# Mutating a minibinder against a NIPSNAP domain protein

The surface this binder covers is largely hydrophobic. It spans a helical face, neighboring strands and a loop on a NIPSNAP domain-containing protein from Sphingomonadaceae. All structures here are computed, and every effect on binding is an estimate that has not been tested in an experiment.

Target sequence: MLTELRRYAIEPGHMDAMHVRMHEMLFPMFREHGIPAPRAIWENRDESSTLTWMIDWPSFERRLAAWTSFAPLFAAARRAEGTPEIVTRTTLTMIAPWPGHVPGFTSDGGCEALWLVQPRIGFGAAFMALCEAEIFPRFRDAGASAVSASNLLFGPLPMATVFLSWPDAAARVAGYDAIRQAAMPAALAEALLGDGARFGDRGNWEGLDRATYLPRAQAE

Starting binder, 68 residues: GVDIEKVKKYLLENGIDVSLEEIELKKGEFDDDEVKKYYGSDDELAKYIAFFIIQQNEDLEDKWLERQ

The predicted pose of the binder on its target:
Amino acid sequence: MLTELRRYAIEPGHMDAMHVRMHEMLFPMFREHGIPAPRAIWENRDESSTLTWMIDWPSFERRLAAWTSFAPLFAAARRAEGTPEIVTRTTLTMIAPWPGHVPGFTSDGGCEALWLVQPRIGFGAAFMALCEAEIFPRFRDAGASAVSASNLLFGPLPMATVFLSWPDAAARVAGYDAIRQAAMPAALAEALLGDGARFGDRGNWEGLDRATYLPRAQAE
Amino acid sequence: GVDIEKVKKYLLENGIDVSLEEIELKKGEFDDDEVKKYYGSDDELAKYIAFFIIQQNEDLEDKWLERQ
């Protein structure tokens, strides 16, 4: 199973319109063109104005065929609609889970966070070991209900995506505060590139809220 | 790991003529051992990387669409 992580930058003030496009245009067309139903849609309205979502593909071949079938028809539908484009940037990648992890969020909860982090070249294994031994236990002690990590398959390597779930928004705020106040392990500062070592800093972490009118995640 | 000459070949087939240097930048780095789990041949991998590059850039996707 190949997991695609997609992140859309949305023109500020247009997130509701983007959700309407996803629900009323894209998801019906996805079903018609063999694009698997996304597990869920997450948003951040406040600082990043982003839409985050994931597709689980059976193969690269199936992904190419589905997008090739879909893209011309979607372009035609957009031209017929005639509205200004509100997606200002698309970032997409494929992810592979760390040993014993699953790709992406592990709960059906609506209060998540994403930590995008780039270890220094040569420190990927050391970073993974530090996370399992010290960092992820600290996240759980701070109240995270689930933690899962994946590496990018493409892009600036090495890079990890760490998915956290929280019981609710208050727990997420309290958890971030607790993590930020904790002393940073010296090994973490050595393993990370640049400001990626700033633990709990808002610039390195993105809160994600699940959209409630979207289809539930589907198996396979 | 990935054969960027083949990536360029597949981009050219879709009307996209960019330098090997630009392909390397847009491709980013690539985990050969992990990705080998998800494709059938090295030629297919180059095709899928070319498509990945196309989808990241609106101008490239427009050129690709003209050929579909």

The target's helical face runs from F60 to A75 and includes two charged residues, E61 and R63. Its strands contribute L92, M94 and A96, and its loop presents L153, F154 and G155. The binder lays its fourth helix across these regions and hydrogen bonds to the target loop, backbone to backbone.

Each step mutates the parent, meaning the best design so far. Below, residues belong to the binder unless marked as the target's.

1. Q: E29 makes a backbone hydrogen bond with target G155, and Y48, in the fourth helix, rests against target F60, E61 and L64. What does E29M/Y48F do?

A: The pair is expected to hurt, so the starting design remains the parent. M29 keeps the backbone bond, while F48 contacts target F60, M94 and F154. E44 also ends up near the like charge of target E61. This step alone cannot say which mutation is responsible.

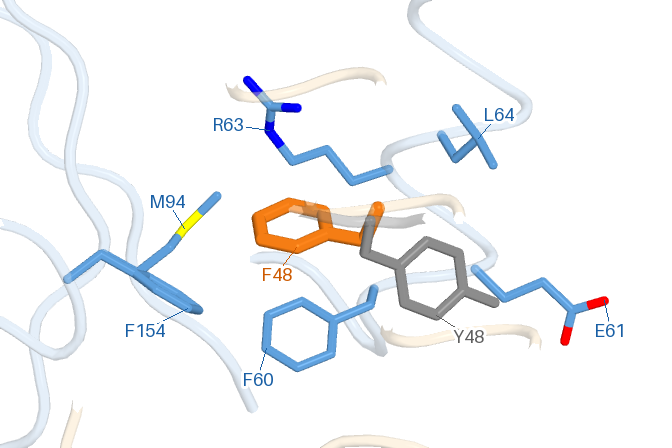
Y48F near target F60, M94 and F154, with the old side chain gray, the new one orange and target residues blue. Throughout, dashed lines are the polar contacts of just the one model drawn; the text goes by what most predictions agree on, which may be fewer bonds.

2. Q: What about Y48F alone, removing only the hydroxyl from the ring that lies against target F60, E61 and L64?

A: This is expected to help, and it becomes the parent. F48 touches target F60, R63, M94 and F154, probably because a ring without a polar tip settles more easily among hydrophobic side chains. The comparison also points to E29M as the liability in step 1, though its contacts do not show why.

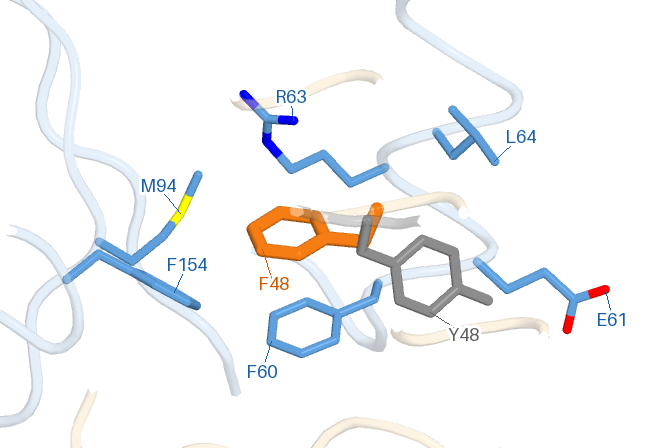
Y48F among target F60, E61, R63, L64, M94 and F154.

3. Q: Loop residues E29 and D31 make backbone hydrogen bonds with target G155 and L153, respectively. How does E29D/D31N fare?

A: It is expected to hurt and is set aside. Both bonds survive, and N31 and Y38 gain contact with target L153. The contacts leave this result unexplained.

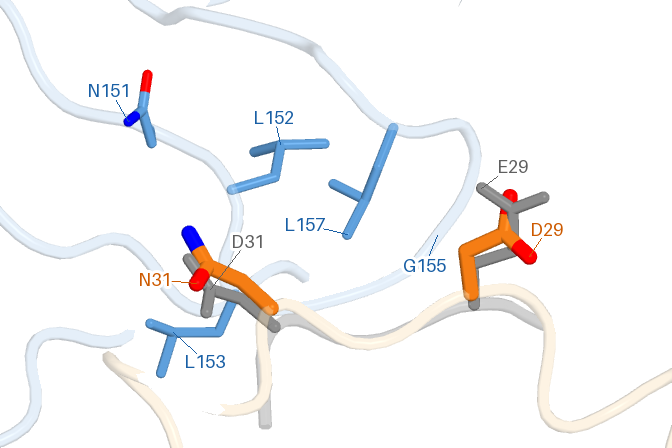
E29D/D31N beside target L152, L153, G155 and L157.

4. Q: I49, in the fourth helix, leans on target F154. What happens with I49A?

A: Trimming the side chain is expected to hurt, so I49 stays. Alanine has no stable contact with the target and is probably too short to cover the aromatic ring.

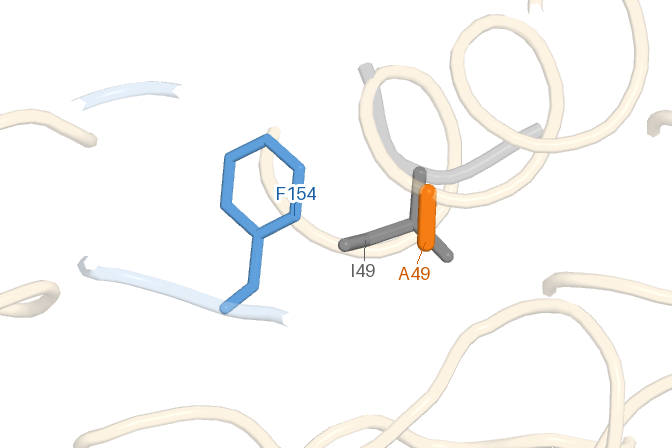
I49A next to target F154.

5. Q: F52 sits against target L92, M94 and F154, while L65, in the fifth helix, meets target A71, P72 and A75. What comes of F52P/L65F?

A: The combination is expected to hurt greatly and is dropped. The binder cannot be placed reliably, so its new contacts are unknown. Proline removes an aromatic ring and tends to disrupt helices, a plausible cause, but L65F may contribute.

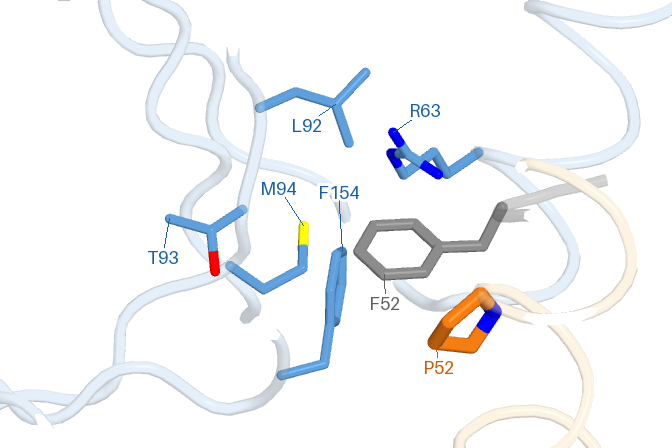
F52P with target R63, L92, M94 and F154.

6. Q: Loop residue F30 touches target F154, and Q68, at the binder's end, touches target P72. What is the effect of F30I/Q68R?

A: The parent stays, as these mutations are expected to hurt badly. I30 only grazes target L153, F154 and L157, whereas R68 still reaches target P72. Lost packing between the two phenylalanines may matter, although this step does not isolate it.

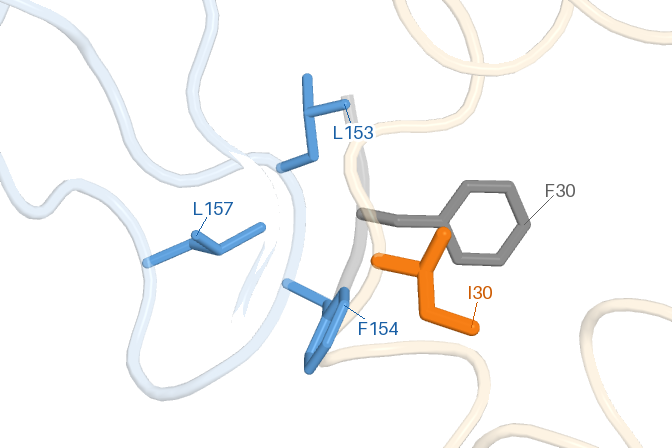
F30I near target L153, F154 and L157.

7. Q: V35, in the third helix, contacts target F60 and F154, and F51, in the fourth, lies along target L64, W67 and T68. How does V35A/F51Y compare?

A: It is expected to hurt severely and is not kept. No dependable binding arrangement emerges. A smaller side chain at 35 could leave a gap, and a hydroxyl at 51 could be costly to bury, but there are no reliable contacts to check either idea against.

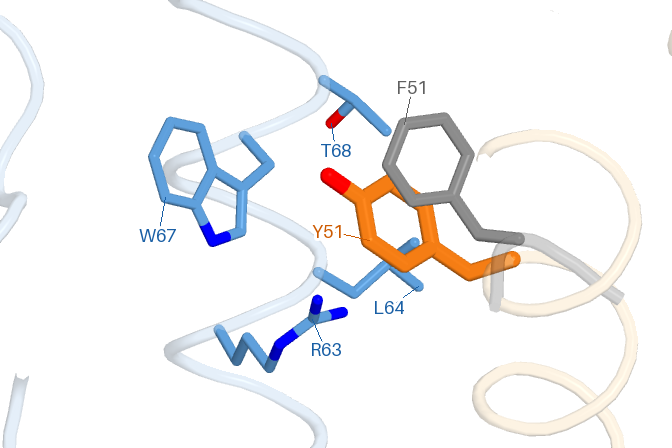
F51Y, laid onto the parent's pose, with target R63, L64, W67 and T68.

8. Q: E44, in the fourth helix, sits against target E61, another negative residue, while L65 covers target A71, P72 and A75. What does E44K/L65F bring?

A: Together they are expected to hurt a great deal, leaving the parent unchanged. K44 forms a salt bridge with target E61, but F65 retains only target A71, and V35 and Y38 no longer pack against target F60. The lost packing may outweigh the new charge pair.

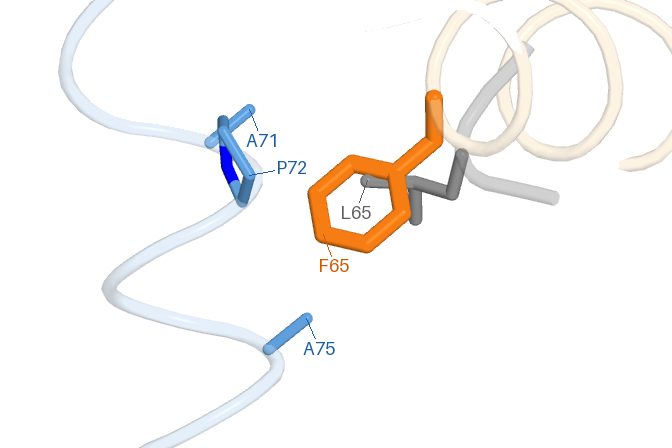
L65F beside target A71, P72 and A75.

9. Q: K27, in the second helix, has no consistent target contact, and D31 bonds to the backbone of target L153. What happens with K27L/D31N?

A: The pair is expected to help, and both mutations join Y48F in the new parent. L27 gains a backbone hydrogen bond with target G155, while N31 keeps its bond and also rests against target L153. Leucine's side chain cannot make that new bond, so it may act by repositioning the backbone. Neither mutation can take sole credit, and D31N was also part of the unfavorable pair in step 3.

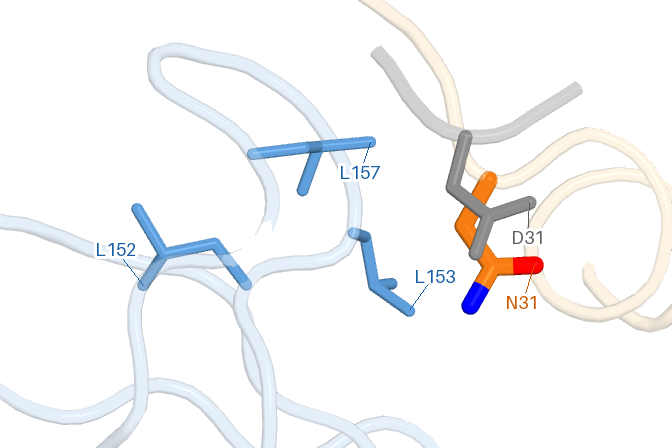
D31N with target L152, L153 and L157.

10. Q: L27 now bonds to the backbone of target G155, and E44 still lies against target E61. What does L27H/E44K do?

A: This variant is expected to hurt substantially and is discarded. K44 again makes its salt bridge, but H27 has no lasting target contact, and E34 and V35 lose target A96 and F60, respectively. The bridge apparently cannot offset these losses, and E44K could itself be part of the problem.

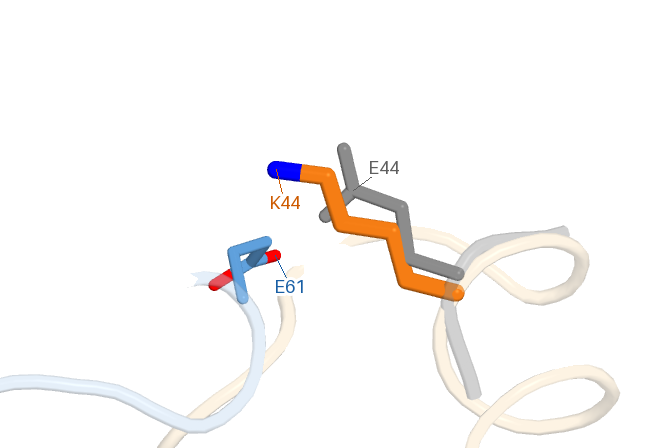
E44K and target E61, with the parent laid onto the variant's pose.

11. Q: F30 touches target F154, and F48 nestles among target F60, R63, M94 and F154. How does F30Y/F48H fare?

A: Making both rings more polar is expected to hurt, and the parent stands. Y30 still meets target F154, but H48 contacts only target F60 and L64. Like the original tyrosine, histidine misses target M94 and F154, which may explain the decline.

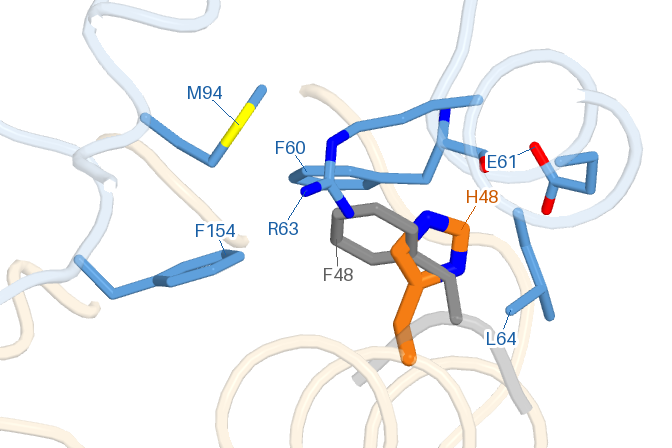
F48H among target F60, L64, M94 and F154.

12. Q: V35 contacts target F60 and L153, while F51 spans target L64, W67 and T68. What follows from V35F/F51H?

A: The mutations are expected to hurt badly, and neither is kept. F35 adds contact with target F154, but H51 holds only target L64. A smaller, polar ring may cover the target helix poorly, and extra bulk at 35 could also disturb the fit.

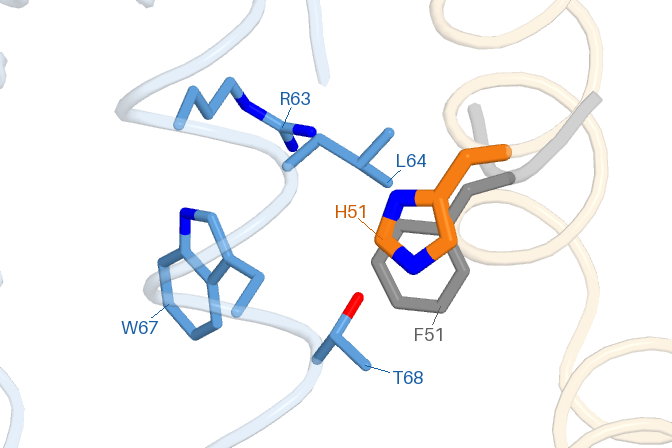
F51H alongside target R63, L64, W67 and T68.

13. Q: F52 reaches both the target's strand, at L92 and M94, and its loop, at F154. What is the effect of F52W?

A: On its own, it is expected to hurt greatly, so F52 remains. Tryptophan touches only target F154. Its larger ring system probably cannot fit against the strand as phenylalanine does.

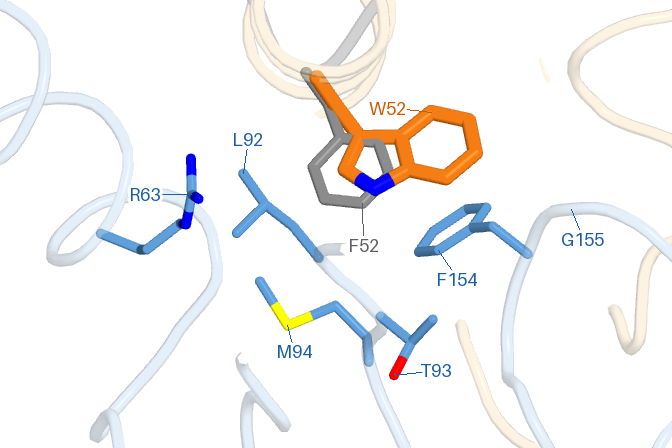
F52W near target L92, T93, M94 and F154.

14. Q: Loop residue Y39 rests on target F60, and Q56, in the fourth helix, just brushes target L92. What does Y39Q/Q56F do?

A: The parent is retained, since this pair is expected to hurt severely. F56 gains packing with target L92 and F154, but Q39 and V35 lose target F60, and the hydrogen bonds from L27 to target G155 and from Y38 to target M1 disappear. The new ring seems not to compensate for these wider losses.

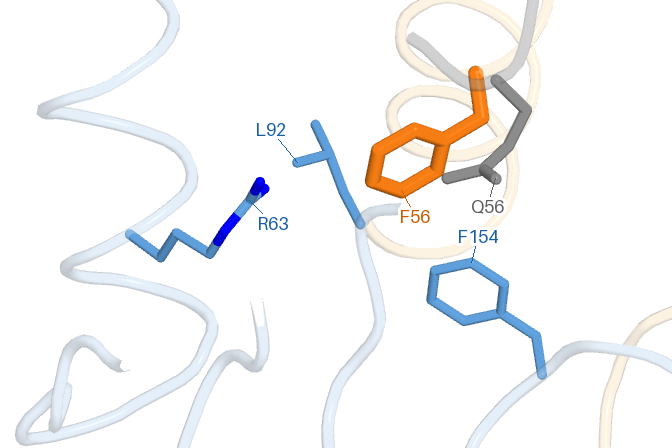
Q56F with target R63, L92 and F154.

15. Q: What happens when Q56K alone replaces the glutamine that skims target L92?

A: It is expected to hurt a great deal and is dropped. K56 lies against target L92, yet the same hydrogen bonds from L27 and Y38 vanish. The added charge might shift the binder's seating, though the local contact does not explain so large an effect.

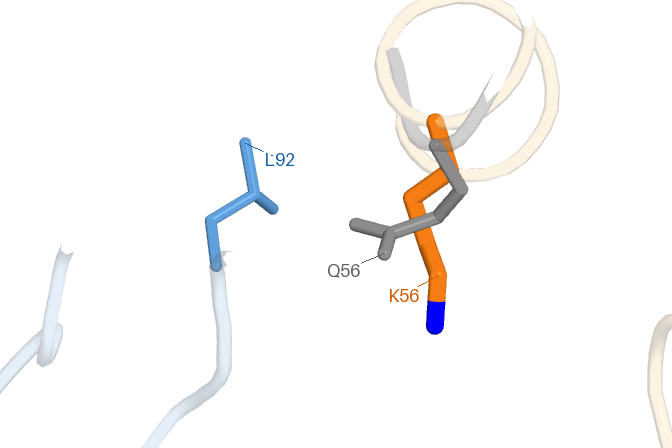
Q56K beside target L92.

16. Q: How does the design respond to F52E, which puts an acid in place of the ring touching target L92, M94 and F154?

A: The swap is expected to hurt badly, and the parent carries on. E52 forms a salt bridge with target R63 and keeps target F154, but gives up target L92 and M94. Tryptophan lost the same two contacts, suggesting that this position depends on hydrophobic packing against the strand.

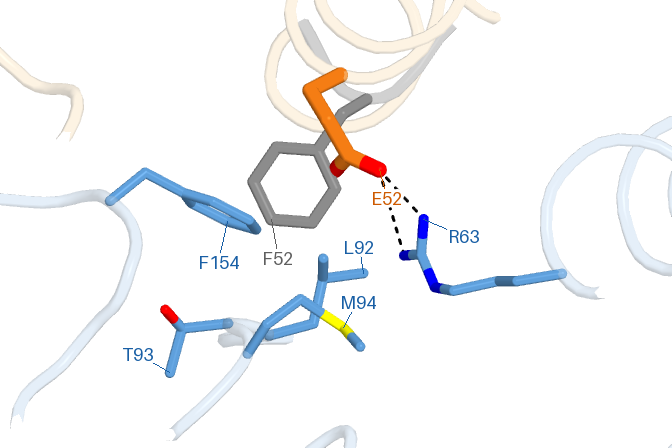
F52E among target R63, L92, M94 and F154.

17. Q: L27 makes its backbone bond with target G155, and F48 contacts target F60, R63, M94 and F154. What comes of L27F/F48Y?

A: These changes are expected to hurt greatly and are not adopted. F27 rests on target F154 and G155 without the hydrogen bond, and N31 loses its hold on target L153. Y48 returns to target F60, E61 and L64. Undoing step 2 probably accounts for some of the cost, and the lost backbone pairing may add to it.

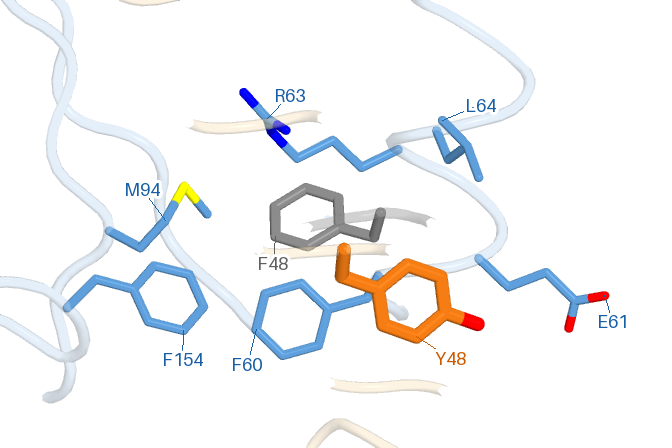
F48Y with target F60, E61, L64, M94 and F154.

The best design overall comes from step 9 and carries K27L/D31N/Y48F. Its interface is modeled with confidence, and it is predicted to bind far better than the starting design.

Final binder: GVDIEKVKKYLLENGIDVSLEEIELKLGEFNDDEVKKYYGSDDELAKFIAFFIIQQNEDLEDKWLERQ

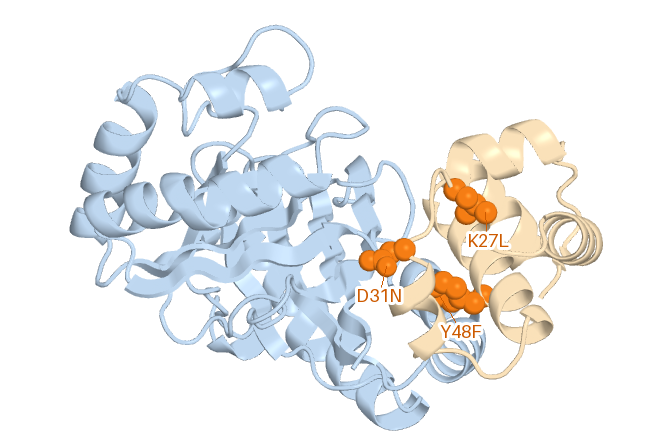
The final complex, with the target pale blue, the binder pale orange and the K27L/D31N/Y48F side chains as orange spheres.

For this target, the predictions favor closely fitted hydrophobic side chains along the binder's fourth helix. The clearest evidence comes from single mutations. Phenylalanine at 48 reaches target F60, M94 and F154, phenylalanine at 52 covers target L92, M94 and F154, and isoleucine at 49 supplies contact with target F154 that alanine cannot. Paired mutations suggest, less directly, keeping the aromatic F30, Y39 and F51 and the aliphatic V35 and L65.

The predictions also favor backbone hydrogen bonds to target L153 and G155, with L27, E29 and N31 the best combination tried. They argue against a polar ring at 48, a larger ring, an acid or probably proline at 52, and lysine at 56. Avoid trading packing for charge pairs: every variant that gains a salt bridge to target E61 or R63 also loses hydrophobic contacts and is predicted to bind much worse.